Engineer: One exposed loop tyrosine on the target, a DUF982 domain-containing protein from Neorhizobium, is held by both chains of an antibody Fv. I want to know what improves that grip. The sequences come first, numbered straight along each chain.
Target: MPWKRVPAYIAGVQWGTPVAVRIGYGSPKMIENAADGLEFLERRWPPERDKQYQAAKQACEGALFHSRSSSVAREAFIAAAIEAYVLA
Starting design: VH: QVQLVQSGGGVVQPGRSLKLSCLASGYTFTKSHMNWVKQRPGRGLEWIGRIIPYFGSTHYNQDFKDRFTISRDKSKNTLYLQMNSLRPEDTAVYYCARRSPGLRFDWGQGTLVTVSS VL: DIQMTQSPSTLSASVGDRVTITCKASENIKYGPSWYQQKPGKAPKLLIYGASNLQTGVPSRFSGSGSGTDFTLTISSLQPDDFATYYCGQHSRRSSTFGQGTKVEVK

Structure prediction before any mutation:
Amino acid sequence: MPWKRVPAYIAGVQWGTPVAVRIGYGSPKMIENAADGLEFLERRWPPERDKQYQAAKQACEGALFHSRSSSVAREAFIAAAIEAYVLA
Amino acid sequence: QVQLVQSGGGVVQPGRSLKLSCLASGYTFTKSHMNWVKQRPGRGLEWIGRIIPYFGSTHYNQDFKDRFTISRDKSKNTLYLQMNSLRPEDTAVYYCARRSPGLRFDWGQGTLVTVSS
Amino acid sequence: DIQMTQSPSTLSASVGDRVTITCKASENIKYGPSWYQQKPGKAPKLLIYGASNLQTGVPSRFSGSGSGTDFTLTISSLQPDDFATYYCGQHSRRSSTFGQGTKVEVK
């Protein structure tokens, strides 16, 4: 079982404004950083995983390894959420 | 509240072109998928296609792909349907529709297009 | 594309009747269809979304049920305002498709 929640010290920089996402009709989930974003992309994302999905994974990974900024990762995650229509 | 206000319909001759407009308000235009739907008089609803305004990317019902083009202007919060080489069977009410959260449509009021000599 | 097949195409009914309309999808619809009511000269009006969720402002005599590929709209006691045409629709990420409609008319 992979770890359930990445602690803040592992997750890196928090996004100033969380991104709300919703799969189906449930309550929105608030994504607050690149680590949580990557987890959501890998475990919860709809099966159709197109161009923006791949870019968001790369950007979130880059933010975790400090090769990209946290804000770039957040914007890539939003674009993927719009593409997949999971932005709440 | 979400509002979709349609315009651009009318009577046109066969072979001509027409561009329908749909002005959106009450939500962030670029963050929703937008759709066009055709309904011939006394007939059912026929999906034409959708656009993701953020990207401008489209997907069409194959029956419409060659003559109809969906576009938008992000600065005007406006969705368009360009209809070319119009035929009498294109006579219909055309709806724009927002795909809203919860996998449902918010509908515009409809625009009548009549193709007749 | 996911095909949506409604039955019946036309239904004659009286005020007070229980009305049942069915919609079958050609493949599994994970979150279920929406149901719309349309009267002549008007845009479709949302009744039910996600198979069974009643839209705000819609009378409780309307209900939806089903899962997978088989879905039902029920009007528990038909009222004069309910004579209309009804459509099921599915709204996937890439496309939307509708049933051909069911006209509910006065017996």
Which tyrosine is it, and what surrounds it?

Analyst: It's target Y25. VH L103 and VL Y31 and Y49 lie against it, while VH G102 and VL G50 hydrogen-bond to it through their backbones. Nearby, VH F55 covers target Q52, A79 and E83, VH H33 reaches I82 and Y85, and VL R93 and R94 pair with acidic D50. Everything said here about binding, structures and outcomes alike, comes from computed predictions, not measurements.

Engineer: Start with VL R93, which rests on target E48 and A84 and forms a salt bridge with D50. In a hypothetical where the starting design acquires R93->L, which direction would binding move?

Analyst: Probably nowhere; predicted binding stays flat, and the starting design remains the working design. L93 still covers E48 and A84 but loses the salt bridge. VL R94 keeps its own bridge to D50, which may cushion the loss.

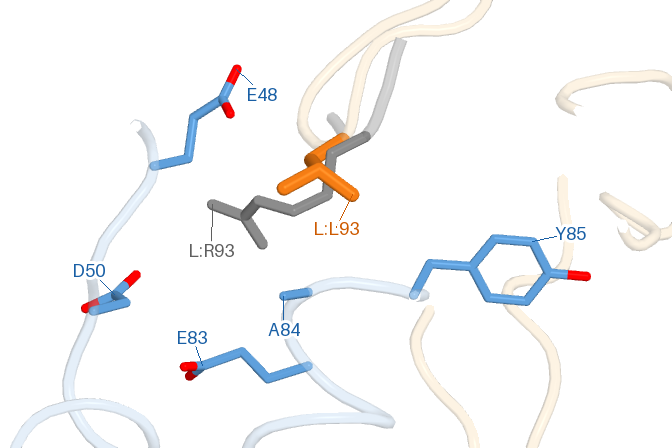
VL R93->L, with the old side chain gray, the new one orange, and target residues including E48, D50 and A84 blue. In every panel, a dashed line is a polar contact in that particular model; the text follows the consensus of the predictions, so the two can differ.

Engineer: Next, VH F55, the ring over target Q52, A79 and E83. Is the F55->L mutant going to bind the target worse?

Analyst: No, about equally, by prediction, so it isn't carried forward. L55 keeps Q52 and E83, and neighboring VH Y54 picks up A79. Leucine is also nonpolar, which probably suits this patch well enough.

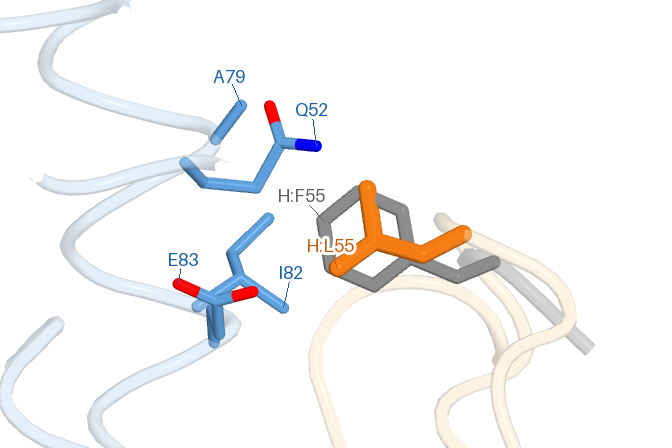
VH F55->L beside target Q52, A79, I82 and E83.

Engineer: Now three replacements together: VH K31->Y + VH L103->Q + VL K30->I. K31 sits on target L87, L103 on Y25, and VL K30 has no steady contact. What's the predicted binding outcome?

Analyst: An improvement, a plain one, and all three enter the working design. Y31 reaches I82 as well as L87, and I30 settles on P47. Q103 keeps only a slight contact with Y25, and VL R93 loses A84. Swapping two lysines for less polar side chains may suit these nonpolar neighbors, but nothing here separates the three.

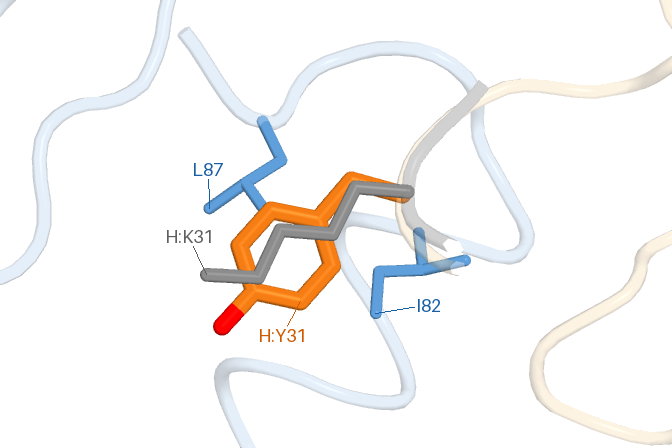
VH K31->Y, with target I82 and L87.

Engineer: In that new working design, VL R94 bridges both E48 and D50 of the target. Is predicted binding worse or better with R94->K?

Analyst: Neither; it's unchanged, and R94 stays. K94 keeps the salt bridge with D50 but not the one with E48. Retaining the positive charge is probably what matters most.

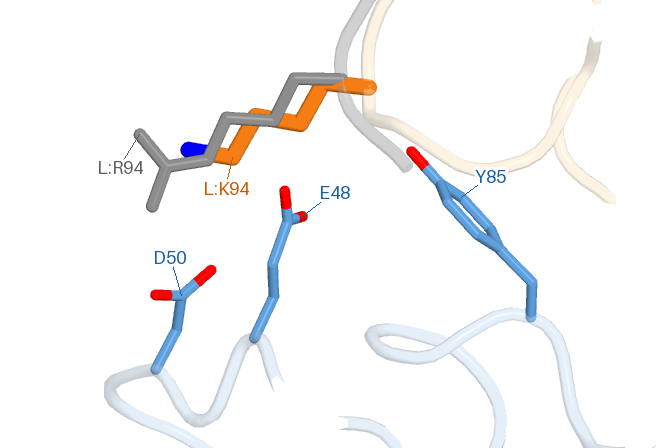
VL R94->K near target E48, D50 and Y85.

Engineer: Then VH Y31->I + H33->S + R99->L. Y31 touches target I82 and L87, H33 hydrogen-bonds to the backbone of I82 and lies on Y85, and R99 also bonds to and covers Y85. Any predicted binding penalty?

Analyst: Yes, a penalty, so all three are dropped. I31 holds the same two residues, but S33 has only a faint contact with Y85, and L99 covers Y85 without the hydrogen bond. VH R104 also ends up near target R22, like charge facing like. VH F55 gains I82 and VL R93 gains a salt bridge with D50, evidently not enough. Lost polar contacts are a likely cause, though the share of each replacement is unknown.

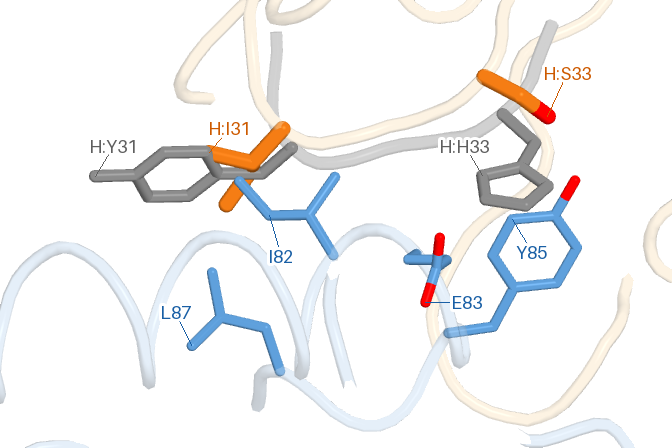
VH Y31->I and H33->S, with target I82, E83, Y85 and L87.

Engineer: Back to Y25. VL Y31 lies along target G24 and Y25 and adds a backbone hydrogen bond to Y25. Would Y31->H make the binder better?

Analyst: Probably not; it looks worse, and Y31 is kept. H31 preserves the backbone bond and the Y25 contact but gives up G24. VL R93 gains a salt bridge with D50, without rescuing the mutant. Histidine's smaller, more polar ring probably covers this loop less well.

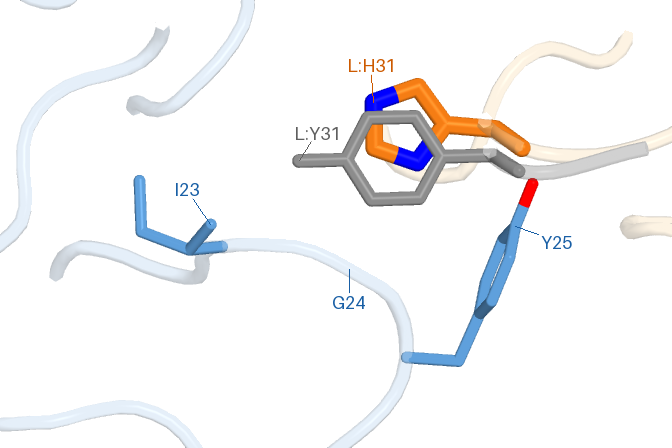
VL Y31->H at target I23, G24 and Y25.

Engineer: VH Y54 rests on target I82. In a hypothetical where the working design acquires Y54->W, which direction would binding move?

Analyst: Downward, most likely, so the working design keeps Y54. W54 reaches I78 as well as I82, and VL R93 gains a salt bridge with D50. But VH F55 loses E83, and VL R94 loses its bridge to D50. The bulkier side chain may gain its own contact at its neighbors' expense.

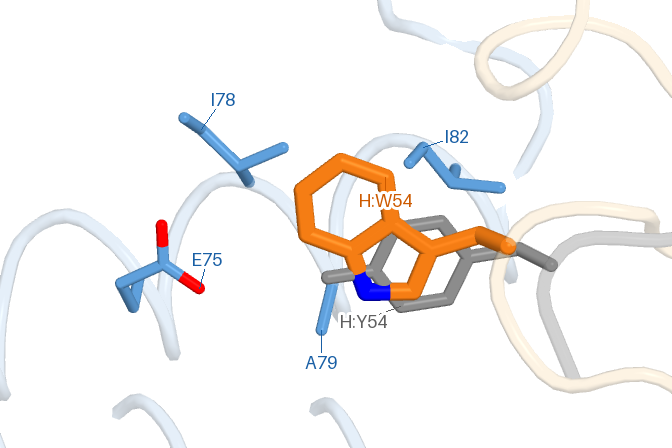
VH Y54->W against target I78 and I82, with E75 and A79 also drawn.

Engineer: VH F55 again, still over Q52, A79 and E83. This replacement only adds a hydroxyl: is the F55->Y mutant going to bind the target worse?

Analyst: Yes, and far worse by prediction; F55 stays. The model can't place this complex with any confidence, so there are no new contacts to interpret. Since leucine was tolerated here, the added polar group is a plausible culprit.

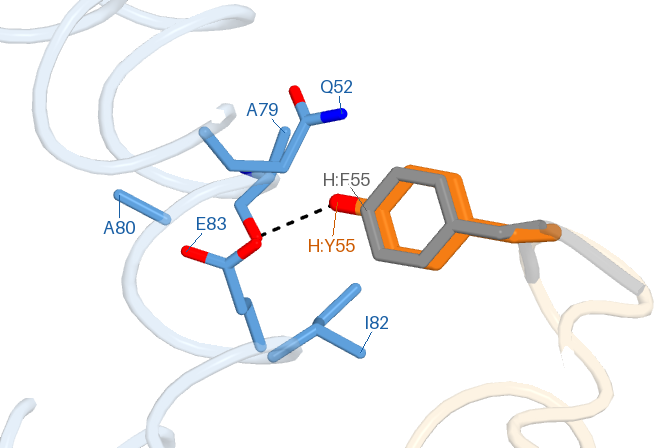
VH F55->Y by target Q52, A79, A80, I82 and E83.

Engineer: VH P101 only grazes target Y85 and L87. What's the predicted binding outcome of P101->F?

Analyst: No meaningful shift, and P101 remains. F101 moves its contact to target R22. One marginal contact probably just replaces another.

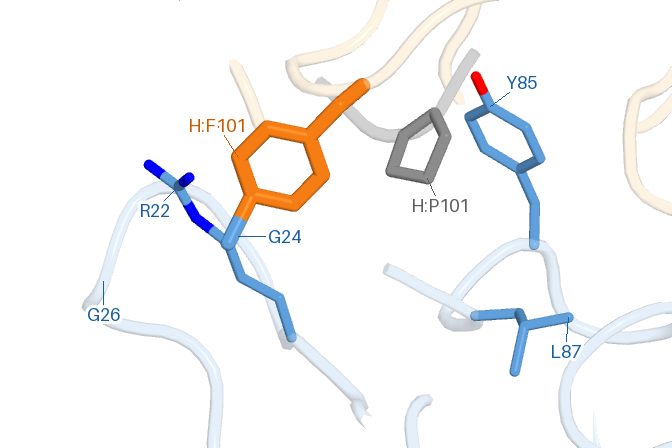
VH P101->F, with target R22, Y85 and L87 among the residues drawn.

Engineer: VH R50 has a similarly light contact with Y85. Is predicted binding worse or better with R50->F?

Analyst: Worse, so R50 is retained. F50 has no steady target contact. VL R93, meanwhile, gains a salt bridge with D50 and hydrogen bonds to the backbones of E48 and E83, so the contacts don't explain the decline.

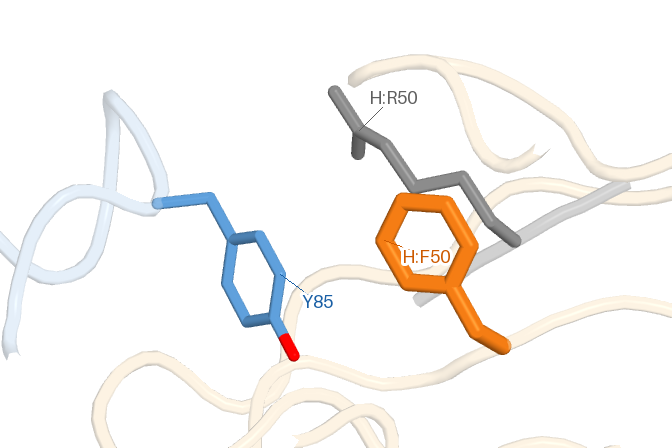
VH R50->F near target Y85.

Engineer: Another trio: VH Y54->F + VL Y31->F + VL R93->F. Y54 sits on I82; VL Y31 covers G24 and Y25 and has that backbone bond to Y25; R93 now pairs with E48 and hydrogen-bonds to Y85 through its backbone. Any predicted binding penalty?

Analyst: Yes, a penalty; none of the three is adopted. F54 still holds I82. VL F31 adds I23 but loses the backbone bond, and F93 touches E48 and E83 without a charge to pair or the bond to Y85. Losing polar contacts may hurt, but the trio can't say which replacement is to blame.

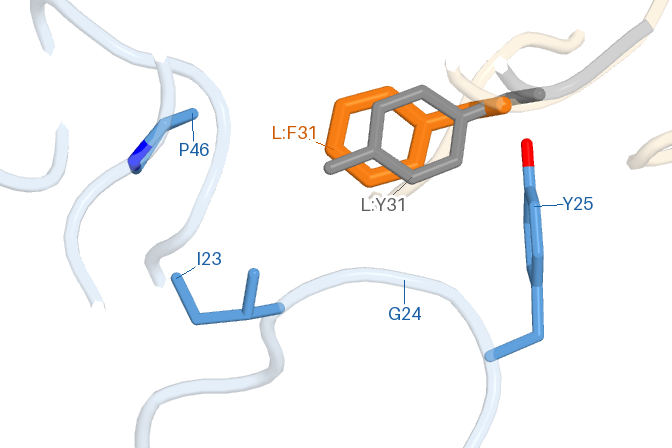
VL Y31->F around target I23, G24, Y25 and P46.

Engineer: VL N53 just brushes Y25. Would N53->D make the binder better?

Analyst: Probably not; it looks worse, and N53 stays. D53 brushes Y25 in the same way, so the contacts leave this one unexplained.

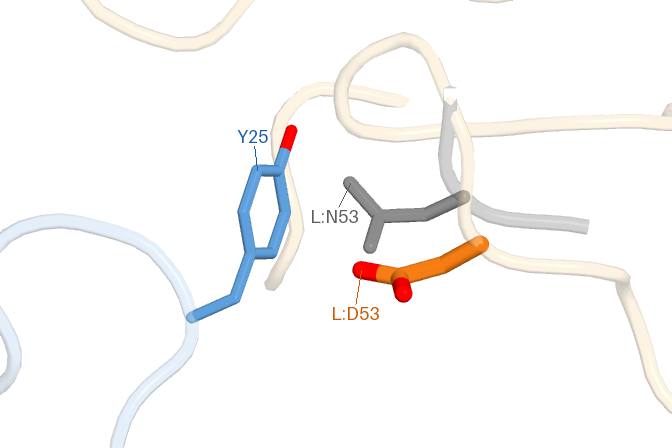
VL N53->D beside target Y25.

Engineer: Now VH S32->D + VL R93->Q. S32 has no steady contact, while R93 has the E48 and Y85 contacts you just described. In a hypothetical where the working design acquires both, which direction would binding move?

Analyst: Upward, most likely, and both join the working design. D32 hydrogen-bonds to target Y85. Q93 bonds to E48 and D50 and also touches E83 and A84. VH F55 gains I82, VL S92 and R94 gain contacts with E48, and VH Y31 loses L87. New hydrogen bonds are a reasonable explanation, but the two replacements aren't separated.

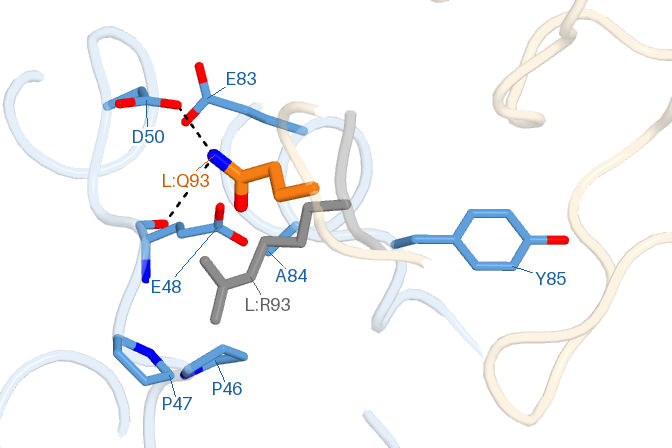
VL R93->Q, with target E48, D50, E83 and A84 among the residues drawn.

Engineer: On that design, VH S100 makes slight contact with Y85. Is the S100->M mutant going to bind the target worse?

Analyst: No, about equally, as predicted, so S100 stays. M100 touches Y85 just as lightly, while D32 loses its hydrogen bond there. The longer side chain seems to add nothing useful.

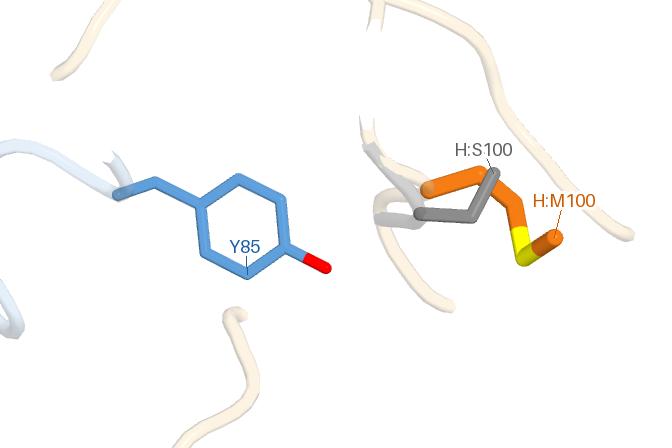
VH S100->M near target Y85.

Engineer: VH R104 has no steady target contact at all. What's the predicted binding outcome of R104->H?

Analyst: An improvement, and H104 enters the working design. It has no steady contact either. VH I52 gains E83 and VL Q93 loses A84, small changes that don't really account for the gain.

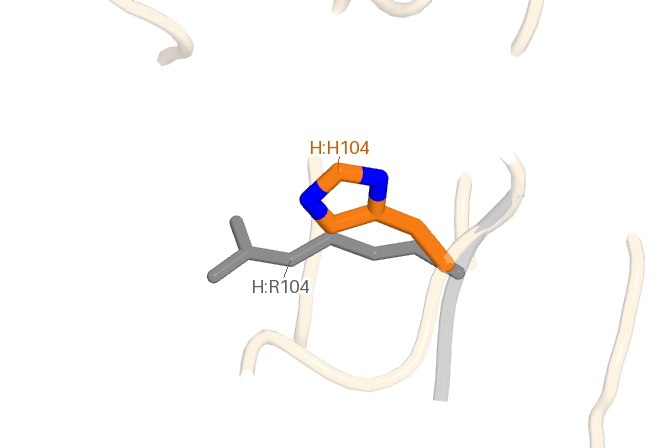
VH R104->H, with no target residue close enough to be drawn.

Engineer: And VH R99, which covers Y85 and hydrogen-bonds to it through its backbone. Is predicted binding worse or better with R99->F?

Analyst: Neither; it's unchanged, and R99 stays. F99 only skims Y85, and two hydrogen bonds vanish: G102 to Y25, and Q103 to the backbone of Y85. D32, S100 and P101 all move onto Y85, which may balance the losses.

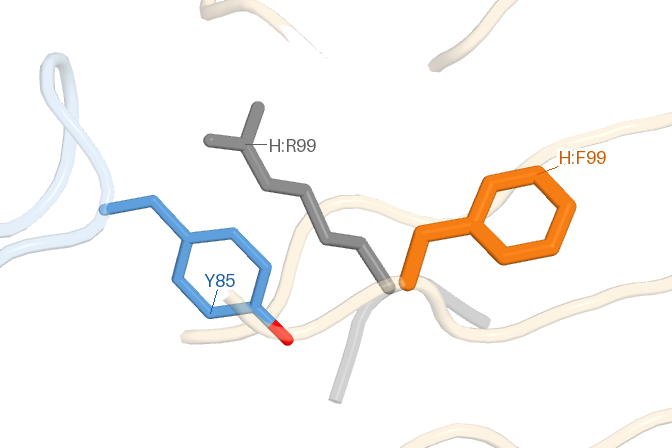
VH R99->F at target Y85.

Engineer: With no more mutants to weigh, where does the working design stand?

Analyst: It is the best of the series, predicted to be far better than the start, with moderate confidence in its interface. It carries VH K31->Y + S32->D + L103->Q + R104->H and VL K30->I + R93->Q.
Final design: VH: QVQLVQSGGGVVQPGRSLKLSCLASGYTFTYDHMNWVKQRPGRGLEWIGRIIPYFGSTHYNQDFKDRFTISRDKSKNTLYLQMNSLRPEDTAVYYCARRSPGQHFDWGQGTLVTVSS VL: DIQMTQSPSTLSASVGDRVTITCKASENIIYGPSWYQQKPGKAPKLLIYGASNLQTGVPSRFSGSGSGTDFTLTISSLQPDDFATYYCGQHSQRSSTFGQGTKVEVK

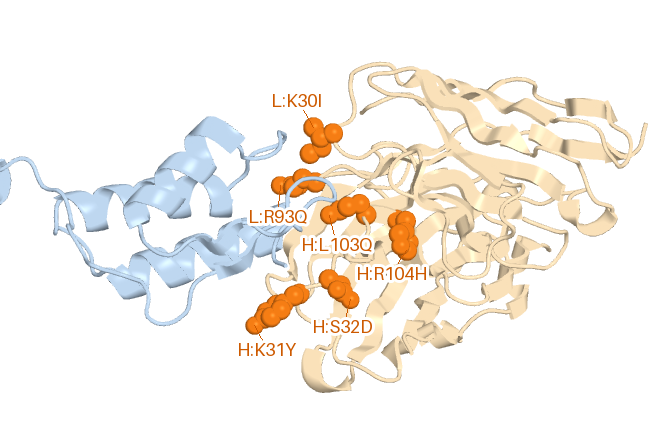
The whole final complex, target pale blue and binder pale orange, with side chains that differ from the start as orange spheres.

Engineer: So what does this target want from a binder?

Analyst: For the Y25 loop, the predictions favor tyrosine at VL 31; histidine looks worse. Over Q52, A79, I82 and E83, they favor a nonpolar side chain at VH 55: phenylalanine or leucine, but not tyrosine. Beside it, VH 54 favors tyrosine over the bulkier tryptophan.

Near acidic E48 and D50, they favor a positive charge at VL 94, either arginine or lysine. VL 93 can do without its charge: leucine was neutral in the starting design, and glutamine came with a gain, though alongside D32. That pair makes aspartate at VH 32, facing Y85, promising but unproven on its own.

Engineer: And the less certain positions?

Analyst: H33 is worth keeping for its bonds to the I82 and E83 backbones, though its loss was only seen within a trio. Tyrosine at VH 31 and isoleucine at VL 30 arrived together with Q103, so their credit is shared. The predictions also favor R50 and H104 in VH and N53 in VL, for reasons the contacts don't show. VH 99, 100 and 101 look more forgiving, each accepting one large nonpolar replacement without a predicted change. Above all, avoid adding polarity at VH 55 or bulk at VH 54.